A nanobody against a bacterial GCN5-related N-acetyltransferase

The surface that this nanobody covers on a bacterial GCN5-related N-acetyltransferase is formed by several strands, the end of a helix and the loop that follows it. It mixes acidic side chains with aromatic and aliphatic ones. All structures and binding outcomes described here are computed, not measured.

The target sequence is: MPLTWREATAADLPLLAEWNHQLIRDEGHRNAMTVPELIERMQGWLRAEYQAIVFCAAGEPVAYALYRHDDESLYLRQFFVRRDRRRLGLGRAAITALRHEIWPQETRLTLDVLCGNTAGIAFWHAVGYRDYCLTLEIPPA

The starting nanobody is: QVQLQESGGGLVQPGGSLRLSCAASGTGSGLYAAGWYRQAPGKERELVASISRSGSTLYAESVEGRFTISRDNVKNTLYLQMNSLKPEDTAMYYCRDIGRNSWGQGTQVTVSS

Predicted structure:
Amino acid sequence: MPLTWREATAADLPLLAEWNHQLIRDEGHRNAMTVPELIERMQGWLRAEYQAIVFCAAGEPVAYALYRHDDESLYLRQFFVRRDRRRLGLGRAAITALRHEIWPQETRLTLDVLCGNTAGIAFWHAVGYRDYCLTLEIPPA
Amino acid sequence: QVQLQESGGGLVQPGGSLRLSCAASGTGSGLYAAGWYRQAPGKERELVASISRSGSTLYAESVEGRFTISRDNVKNTLYLQMNSLKPEDTAMYYCRDIGRNSWGQGTQVTVSS
Repeated sequence: MPLTWREATAADLPLLAEWNHQLIRDEGHRNAMTVPELIERMQGWLRAEYQAIVFCAAGEPVAYALYRHDDESLYLRQFFVRRDRRRLGLGRAAITALRHEIWPQETRLTLDVLCGNTAGIAFWHAVGYRDYCLTLEIPPA
Repeated sequence: QVQLQESGGGLVQPGGSLRLSCAASGTGSGLYAAGWYRQAPGKERELVASISRSGSTLYAESVEGRFTISRDNVKNTLYLQMNSLKPEDTAMYYCRDIGRNSWGQGTQVTVSS
């Protein structure tokens, strides 16, 4: 079943925030925000610099991408495939649609991935991203 | 810098037709996903129609069957054919390069007797 896509609307916010909550847990982020707080943050982002695309298969939402344009690049902040639809190639298909149907080909593409997220790193390398730099930290006391 | 210039708006009677054009420049490899949006006074901007690079289209329910979005990739131009116009179609119409998140300045469409 081929993927279709559309821009997210305000009606999508509860779904996207629930998926963002799952994404935070899946990737091990240190973010403790609740679903209502994530709704408010995502609404604010979409009213400002971010765009979100919802991917559908057979009329059902199955994935989303949240990204923004920087002066020099297109930054992908969030990408999530519904947990019960993973390992069916939907993630690669969604990135392919973004790269070939939506995103301009001359634009540098960037994202961040946590160092411990080995499965995520492997996915991003498989779809064509390469390591560029490291963010290092001294955690607070 | 992407530049988008809309044209083709105007005053038209109910039931009439207009064809909007959006000429794009500075696009590099051309337009990818693009769309038409509209904003009536006191209302939020809303999607009217979008089209992917390969030509897949999506329409708002309020215009489906009456409006047709199309593109000319050689001219880097986006079109909106608007038929059977109604007073509620009165709005400022904006062209958008969805892939670069760039907007035109808009063209006014007024449907009135």

Numbering is sequential along each chain and follows no antibody scheme. In the starting model, the binder's CDR1 lays Tyr32 across target residues His100 to Gln105, while CDR2 gathers around target Glu101. In CDR3, Arg96 and Arg100 form salt bridges with target Glu7 and Glu106, respectively. Each trial mutates the best binder so far, called the parent sequence, and is compared with it.

After p.Arg100Met + p.Asn101Thr in CDR3, the binder is predicted to show a large loss in affinity. In the parent sequence, Arg100 rests on target Pro104 and pairs with Glu106, while Asn101 lies against target Gln51. The variant cannot be placed reliably on the target. Loss of the salt bridge is a plausible cause, but the trial does not separate the mutations.

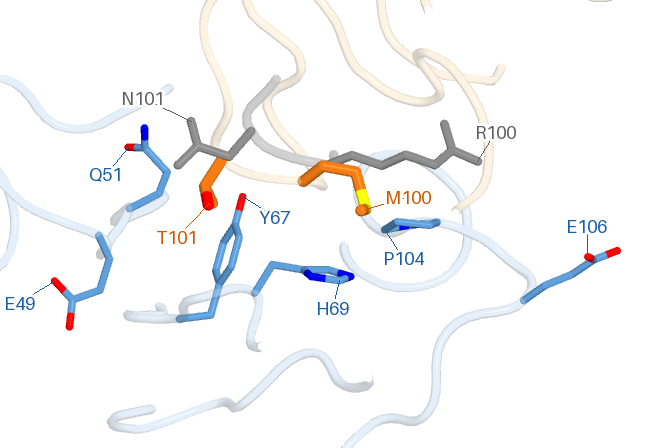
The p.Arg100Met + p.Asn101Thr site, with old side chains gray, new ones orange, and target residues including Gln51, Pro104 and Glu106 blue. Throughout, dashed lines are the polar contacts of just the one model drawn; only those that persist from model to model count as bonds in the text.

The mutation p.Arg100Lys makes predicted binding weaker. Lysine still rests on target Pro104 but forms no salt bridge with Glu106, and a new contact between binder Leu58 and target Arg6 does not compensate. Positive charge alone seems insufficient here; the longer reach and broad guanidinium group of arginine probably matter.

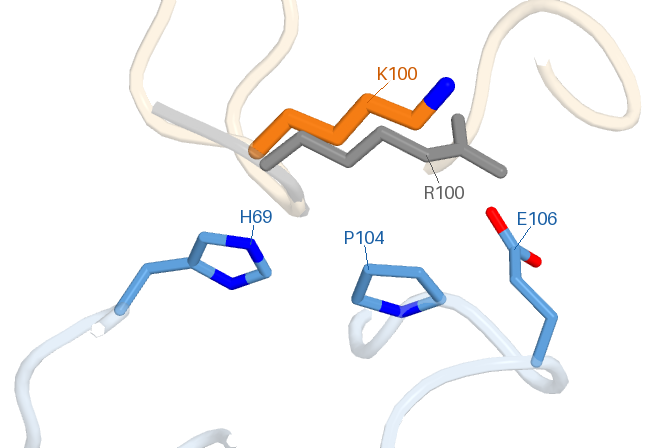
The p.Arg100Lys site with target His69, Pro104 and Glu106.

For p.Arg53Gln in CDR2, computed binding to the target is lower. Glutamine lies against target Glu101, as arginine does, and adds a hydrogen bond between their backbones. However, binder Tyr32 loses its packing against target His100, Glu101 and Ile102. The cost may therefore be indirect, paid in the neighbouring loop.

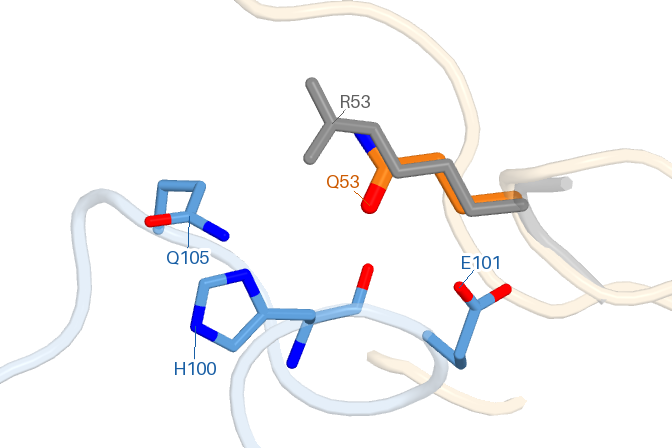
The p.Arg53Gln site with target His100, Glu101 and Gln105.

At the same position, p.Arg53Tyr is predicted to render the binder more potent at binding the target. Tyrosine keeps the packing on target Glu101 and adds backbone hydrogen bonding to it. In CDR1, Ala33 gains a main-chain hydrogen bond with target Ile102, and Ser29 now touches target Gln105 and bonds to its backbone. Binder Tyr32 gives up its hydrogen bond to Gln105 but keeps its packing. The aromatic ring may help both loops settle against the helix end. This variant becomes the parent sequence.

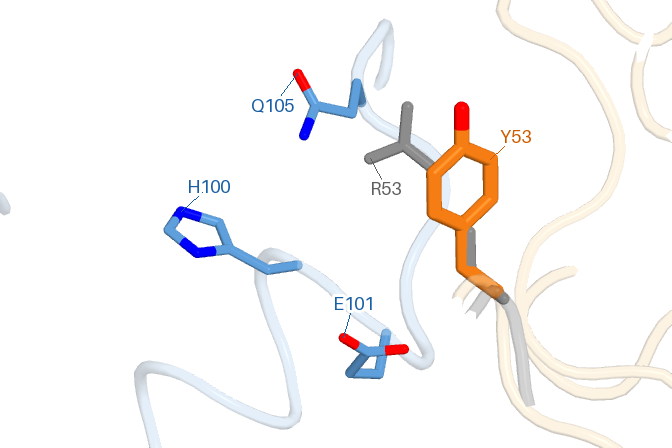
The p.Arg53Tyr site with target His100, Glu101 and Gln105.

The p.Gly99Ser substitution in CDR3 greatly reduces predicted affinity for the target. Gly99 only grazes a patch that includes target Tyr67, His69, Ile102 and Pro104, and the serine variant yields no dependable model of the complex. Glycine may suit the limited space or the bend of the loop, although the contacts do not establish this.

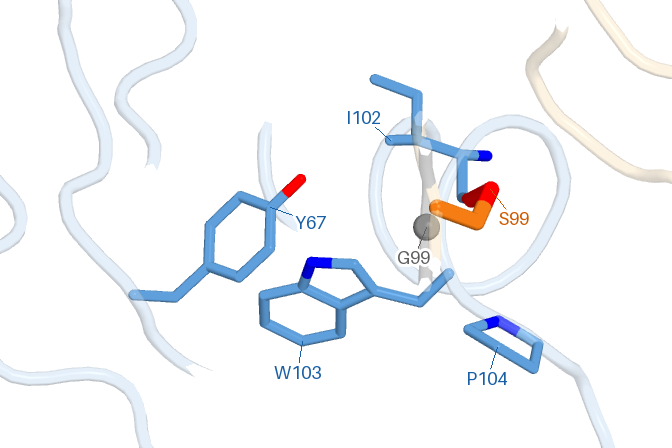
The p.Gly99Ser site with target Tyr67, Ile102, Trp103 and Pro104.

After p.Ser56Gly in CDR2, the binder is expected to show a gain in affinity over the parent sequence. Neither residue makes a lasting contact with the target, so contacts do not explain the result. Glycine might ease the loop into its bound shape. The mutation is carried forward.

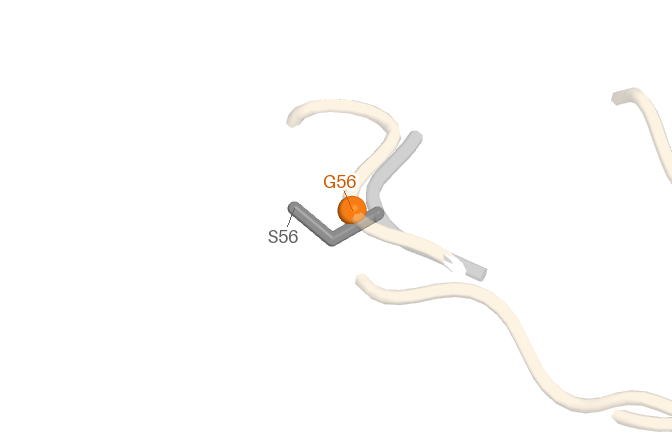
The p.Ser56Gly site, with no target residue near enough to be drawn.

Together, p.Ala33Gly + p.Ser52Gly make predicted binding stronger. In CDR1, position 33 loses its packing on target Trp5 and Ile102 but keeps its main-chain hydrogen bonds with Glu101 and Ile102. In CDR2, Ser52 lies against target Trp5 and Glu101 and hydrogen bonds to the latter, whereas Gly52 merely brushes them. Lost contacts do not account for a gain, though smaller residues may let the backbones meet with less strain. Neither mutation can be credited alone, and both enter the parent sequence.

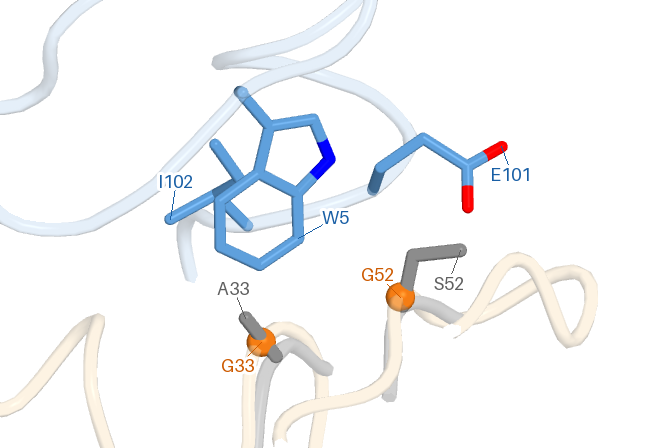
The p.Ala33Gly + p.Ser52Gly sites with target Trp5, Glu101 and Ile102.

For p.Gly33Lys + p.Tyr53Lys, computed binding to the target is far lower. In the parent sequence both positions bond to the backbone of target Glu101, and Gly33 also to that of Ile102. No reliable bound arrangement emerges for the variant. Lysines might seem suited to a nearby glutamate, but crowding at position 33, loss of the ring at position 53, or both may outweigh any attraction.

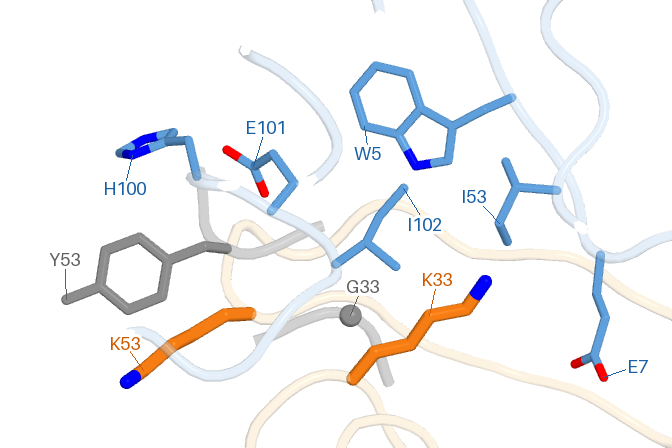
The p.Gly33Lys + p.Tyr53Lys sites with target residues including Trp5, Glu101 and Ile102.

In CDR3, p.Gly99Ser + p.Arg100Asn is predicted to render the binder less potent at binding the target. Ser99 replaces the glancing contacts of glycine with packing on target Pro104 and a backbone hydrogen bond to His69. Asn100 scarcely reaches target His69 and loses arginine's contacts with Pro104 and Glu106. Binder Ser29 also loses contacts with target Gln105 and Glu106, suggesting a looser hold on that loop. Serine can thus be accommodated at position 99 in this background, which argues against a simple clash as the explanation for its earlier result.

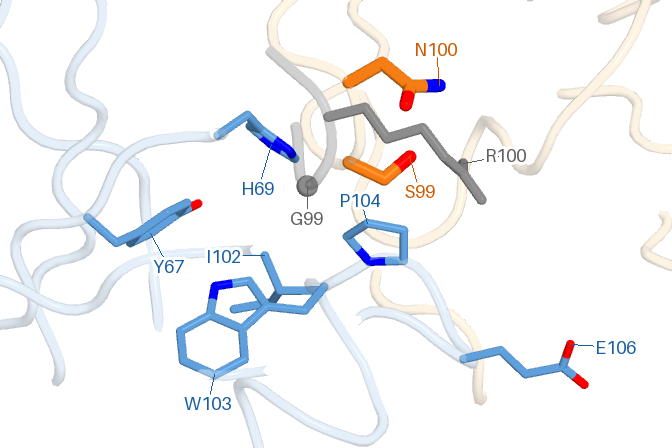
The p.Gly99Ser + p.Arg100Asn site with target residues including His69, Pro104 and Glu106.

The p.Tyr53Gly substitution reduces modelled affinity for the target. Backbone hydrogen bonding to target Glu101 survives, but packing on that residue disappears, and binder Tyr32 loses contact with target His100 and Glu101. Glutamine has a similar effect on Tyr32, which suggests that a large side chain at position 53 helps to seat it.

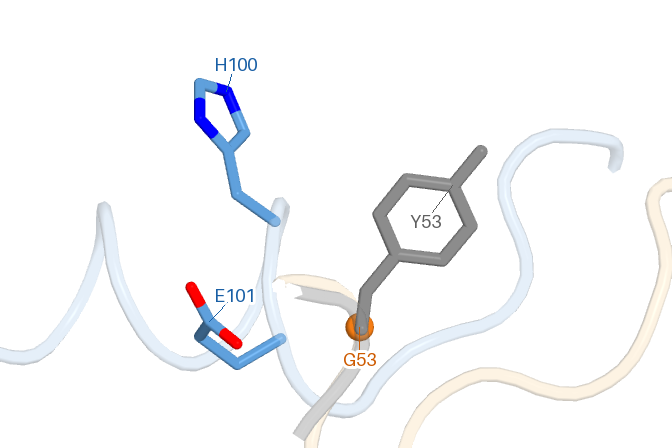
The p.Tyr53Gly site with target His100 and Glu101.

After p.Ser54Ala + p.Arg96Val, the binder is predicted to show a large loss in affinity relative to the parent sequence. Ser54 in CDR2 hydrogen bonds to target Glu101, while Arg96 lies against target Glu7 and pairs with its charge. Alanine lacks the hydroxyl and valine the charge, and the variant has no trustworthy placement. Either loss could be responsible.

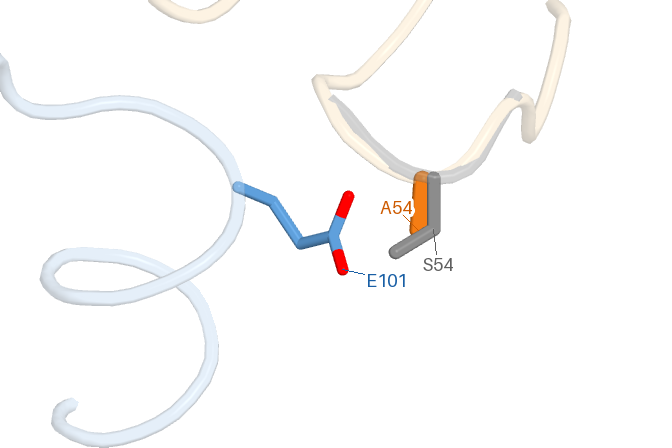
The p.Ser54Ala site with target Glu101, the variant superimposed on the pose of the parent sequence.

The pair p.Ser54Lys + p.Arg100Thr makes predicted binding much weaker. Lys54 touches target Glu101 and keeps the backbone hydrogen bond, but loses the hydroxyl's bond without forming a salt bridge. Thr100 hardly meets target His69 and gives up Pro104 and Glu106. Binder Ser29 loses the same contacts with target Gln105 and Glu106 as in the Asn100 variant, hinting that Arg100 helps hold this loop near CDR1. Each mutation's share of the loss remains unknown.

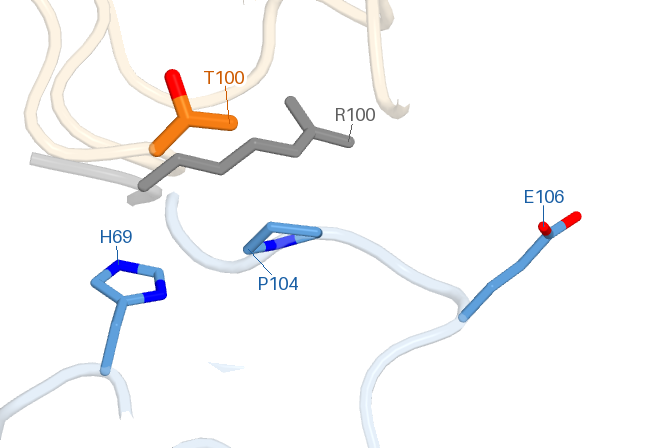
The p.Arg100Thr site with target His69, Pro104 and Glu106.

For p.Tyr32Ile + p.Arg96Leu, computed binding to the target is far lower. The mutations remove the ring that spans target His100 to Gln105 and the charge that pairs with target Glu7. Aliphatic side chains are unlikely to replace either function, but the complex is too uncertain to show new contacts, and the two effects cannot be told apart.

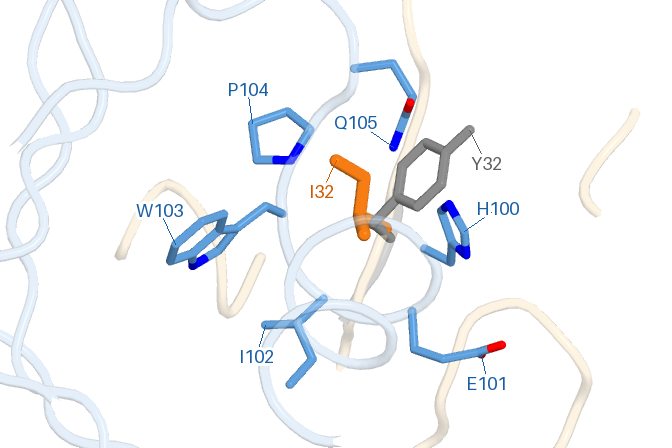
The p.Tyr32Ile site with target His100 to Gln105, the variant superimposed on the pose of the parent sequence.

In the prediction, p.Arg96Lys renders the binder neither appreciably more nor less potent at binding the target. Lysine loses arginine's packing on target Glu7 but keeps the salt bridge and adds a hydrogen bond to target Gln51. Binder Ser29 gains packing on target Glu106. The contrast with position 100 suggests that lysine can stand in for arginine where the ion pair survives. The parent sequence retains Arg96.

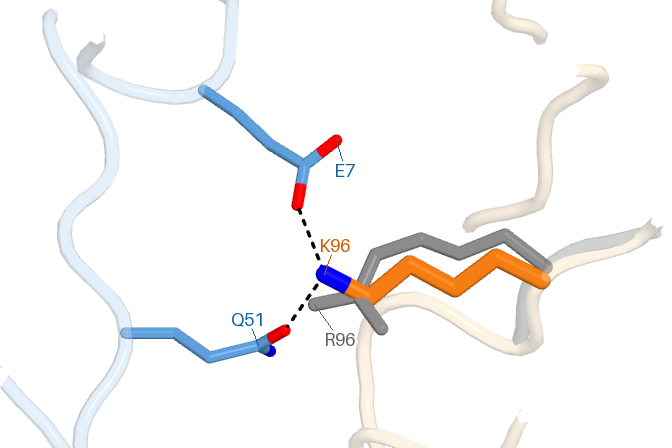
The p.Arg96Lys site with target Glu7 and Gln51.

The p.Gly33His substitution greatly reduces predicted affinity for the target. Histidine keeps the main-chain hydrogen bond with target Glu101 and presses against Ile102, but loses the bond to that residue's backbone. Binder Ile98 also loses contact with target Trp5. The ring probably wedges the surfaces apart, consistent with the outcomes of the pairs containing Gly33 and Lys33.

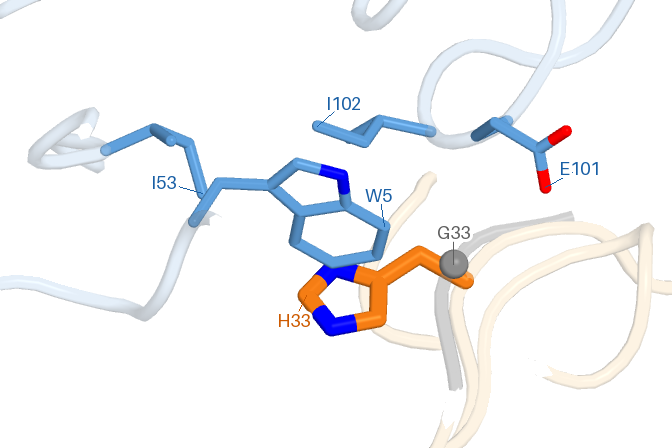
The p.Gly33His site with target Trp5, Ile53, Glu101 and Ile102.

The best design carries p.Ala33Gly + p.Ser52Gly + p.Arg53Tyr + p.Ser56Gly. It is predicted to bind far better than the starting nanobody, and its interface is modelled with confidence.

Its sequence is: QVQLQESGGGLVQPGGSLRLSCAASGTGSGLYGAGWYRQAPGKERELVASIGYSGGTLYAESVEGRFTISRDNVKNTLYLQMNSLKPEDTAMYYCRDIGRNSWGQGTQVTVSS

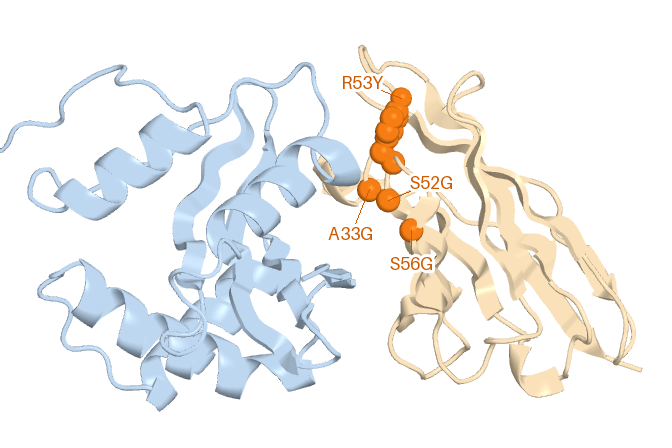
The whole final complex, with the target pale blue, the binder pale orange and side chains that differ from the start as orange spheres.

The predictions favor a binder that meets the target's helix end, at Glu101 and Ile102, backbone to backbone. The best arrangement has glycine at binder positions 33 and 52, aromatic rings at 32 and 53, and the Ser54 hydroxyl bonded to target Glu101, although Tyr32, Gly52 and Ser54 are never tested alone. Glycine is also preferred at positions 56 and 99, for reasons the contacts leave open.

Around this core, the predictions favor positive side chains that reach the target's other glutamates: arginine at binder position 100 for Glu106, and arginine or lysine at 96 for Glu7. Binder Ser29 and Tyr37 add hydrogen bonds to these same glutamates, and Ile98 covers target Trp5. The changes to avoid are bulk at position 33, glycine or glutamine at 53, serine at 99, and replacements that break either salt bridge.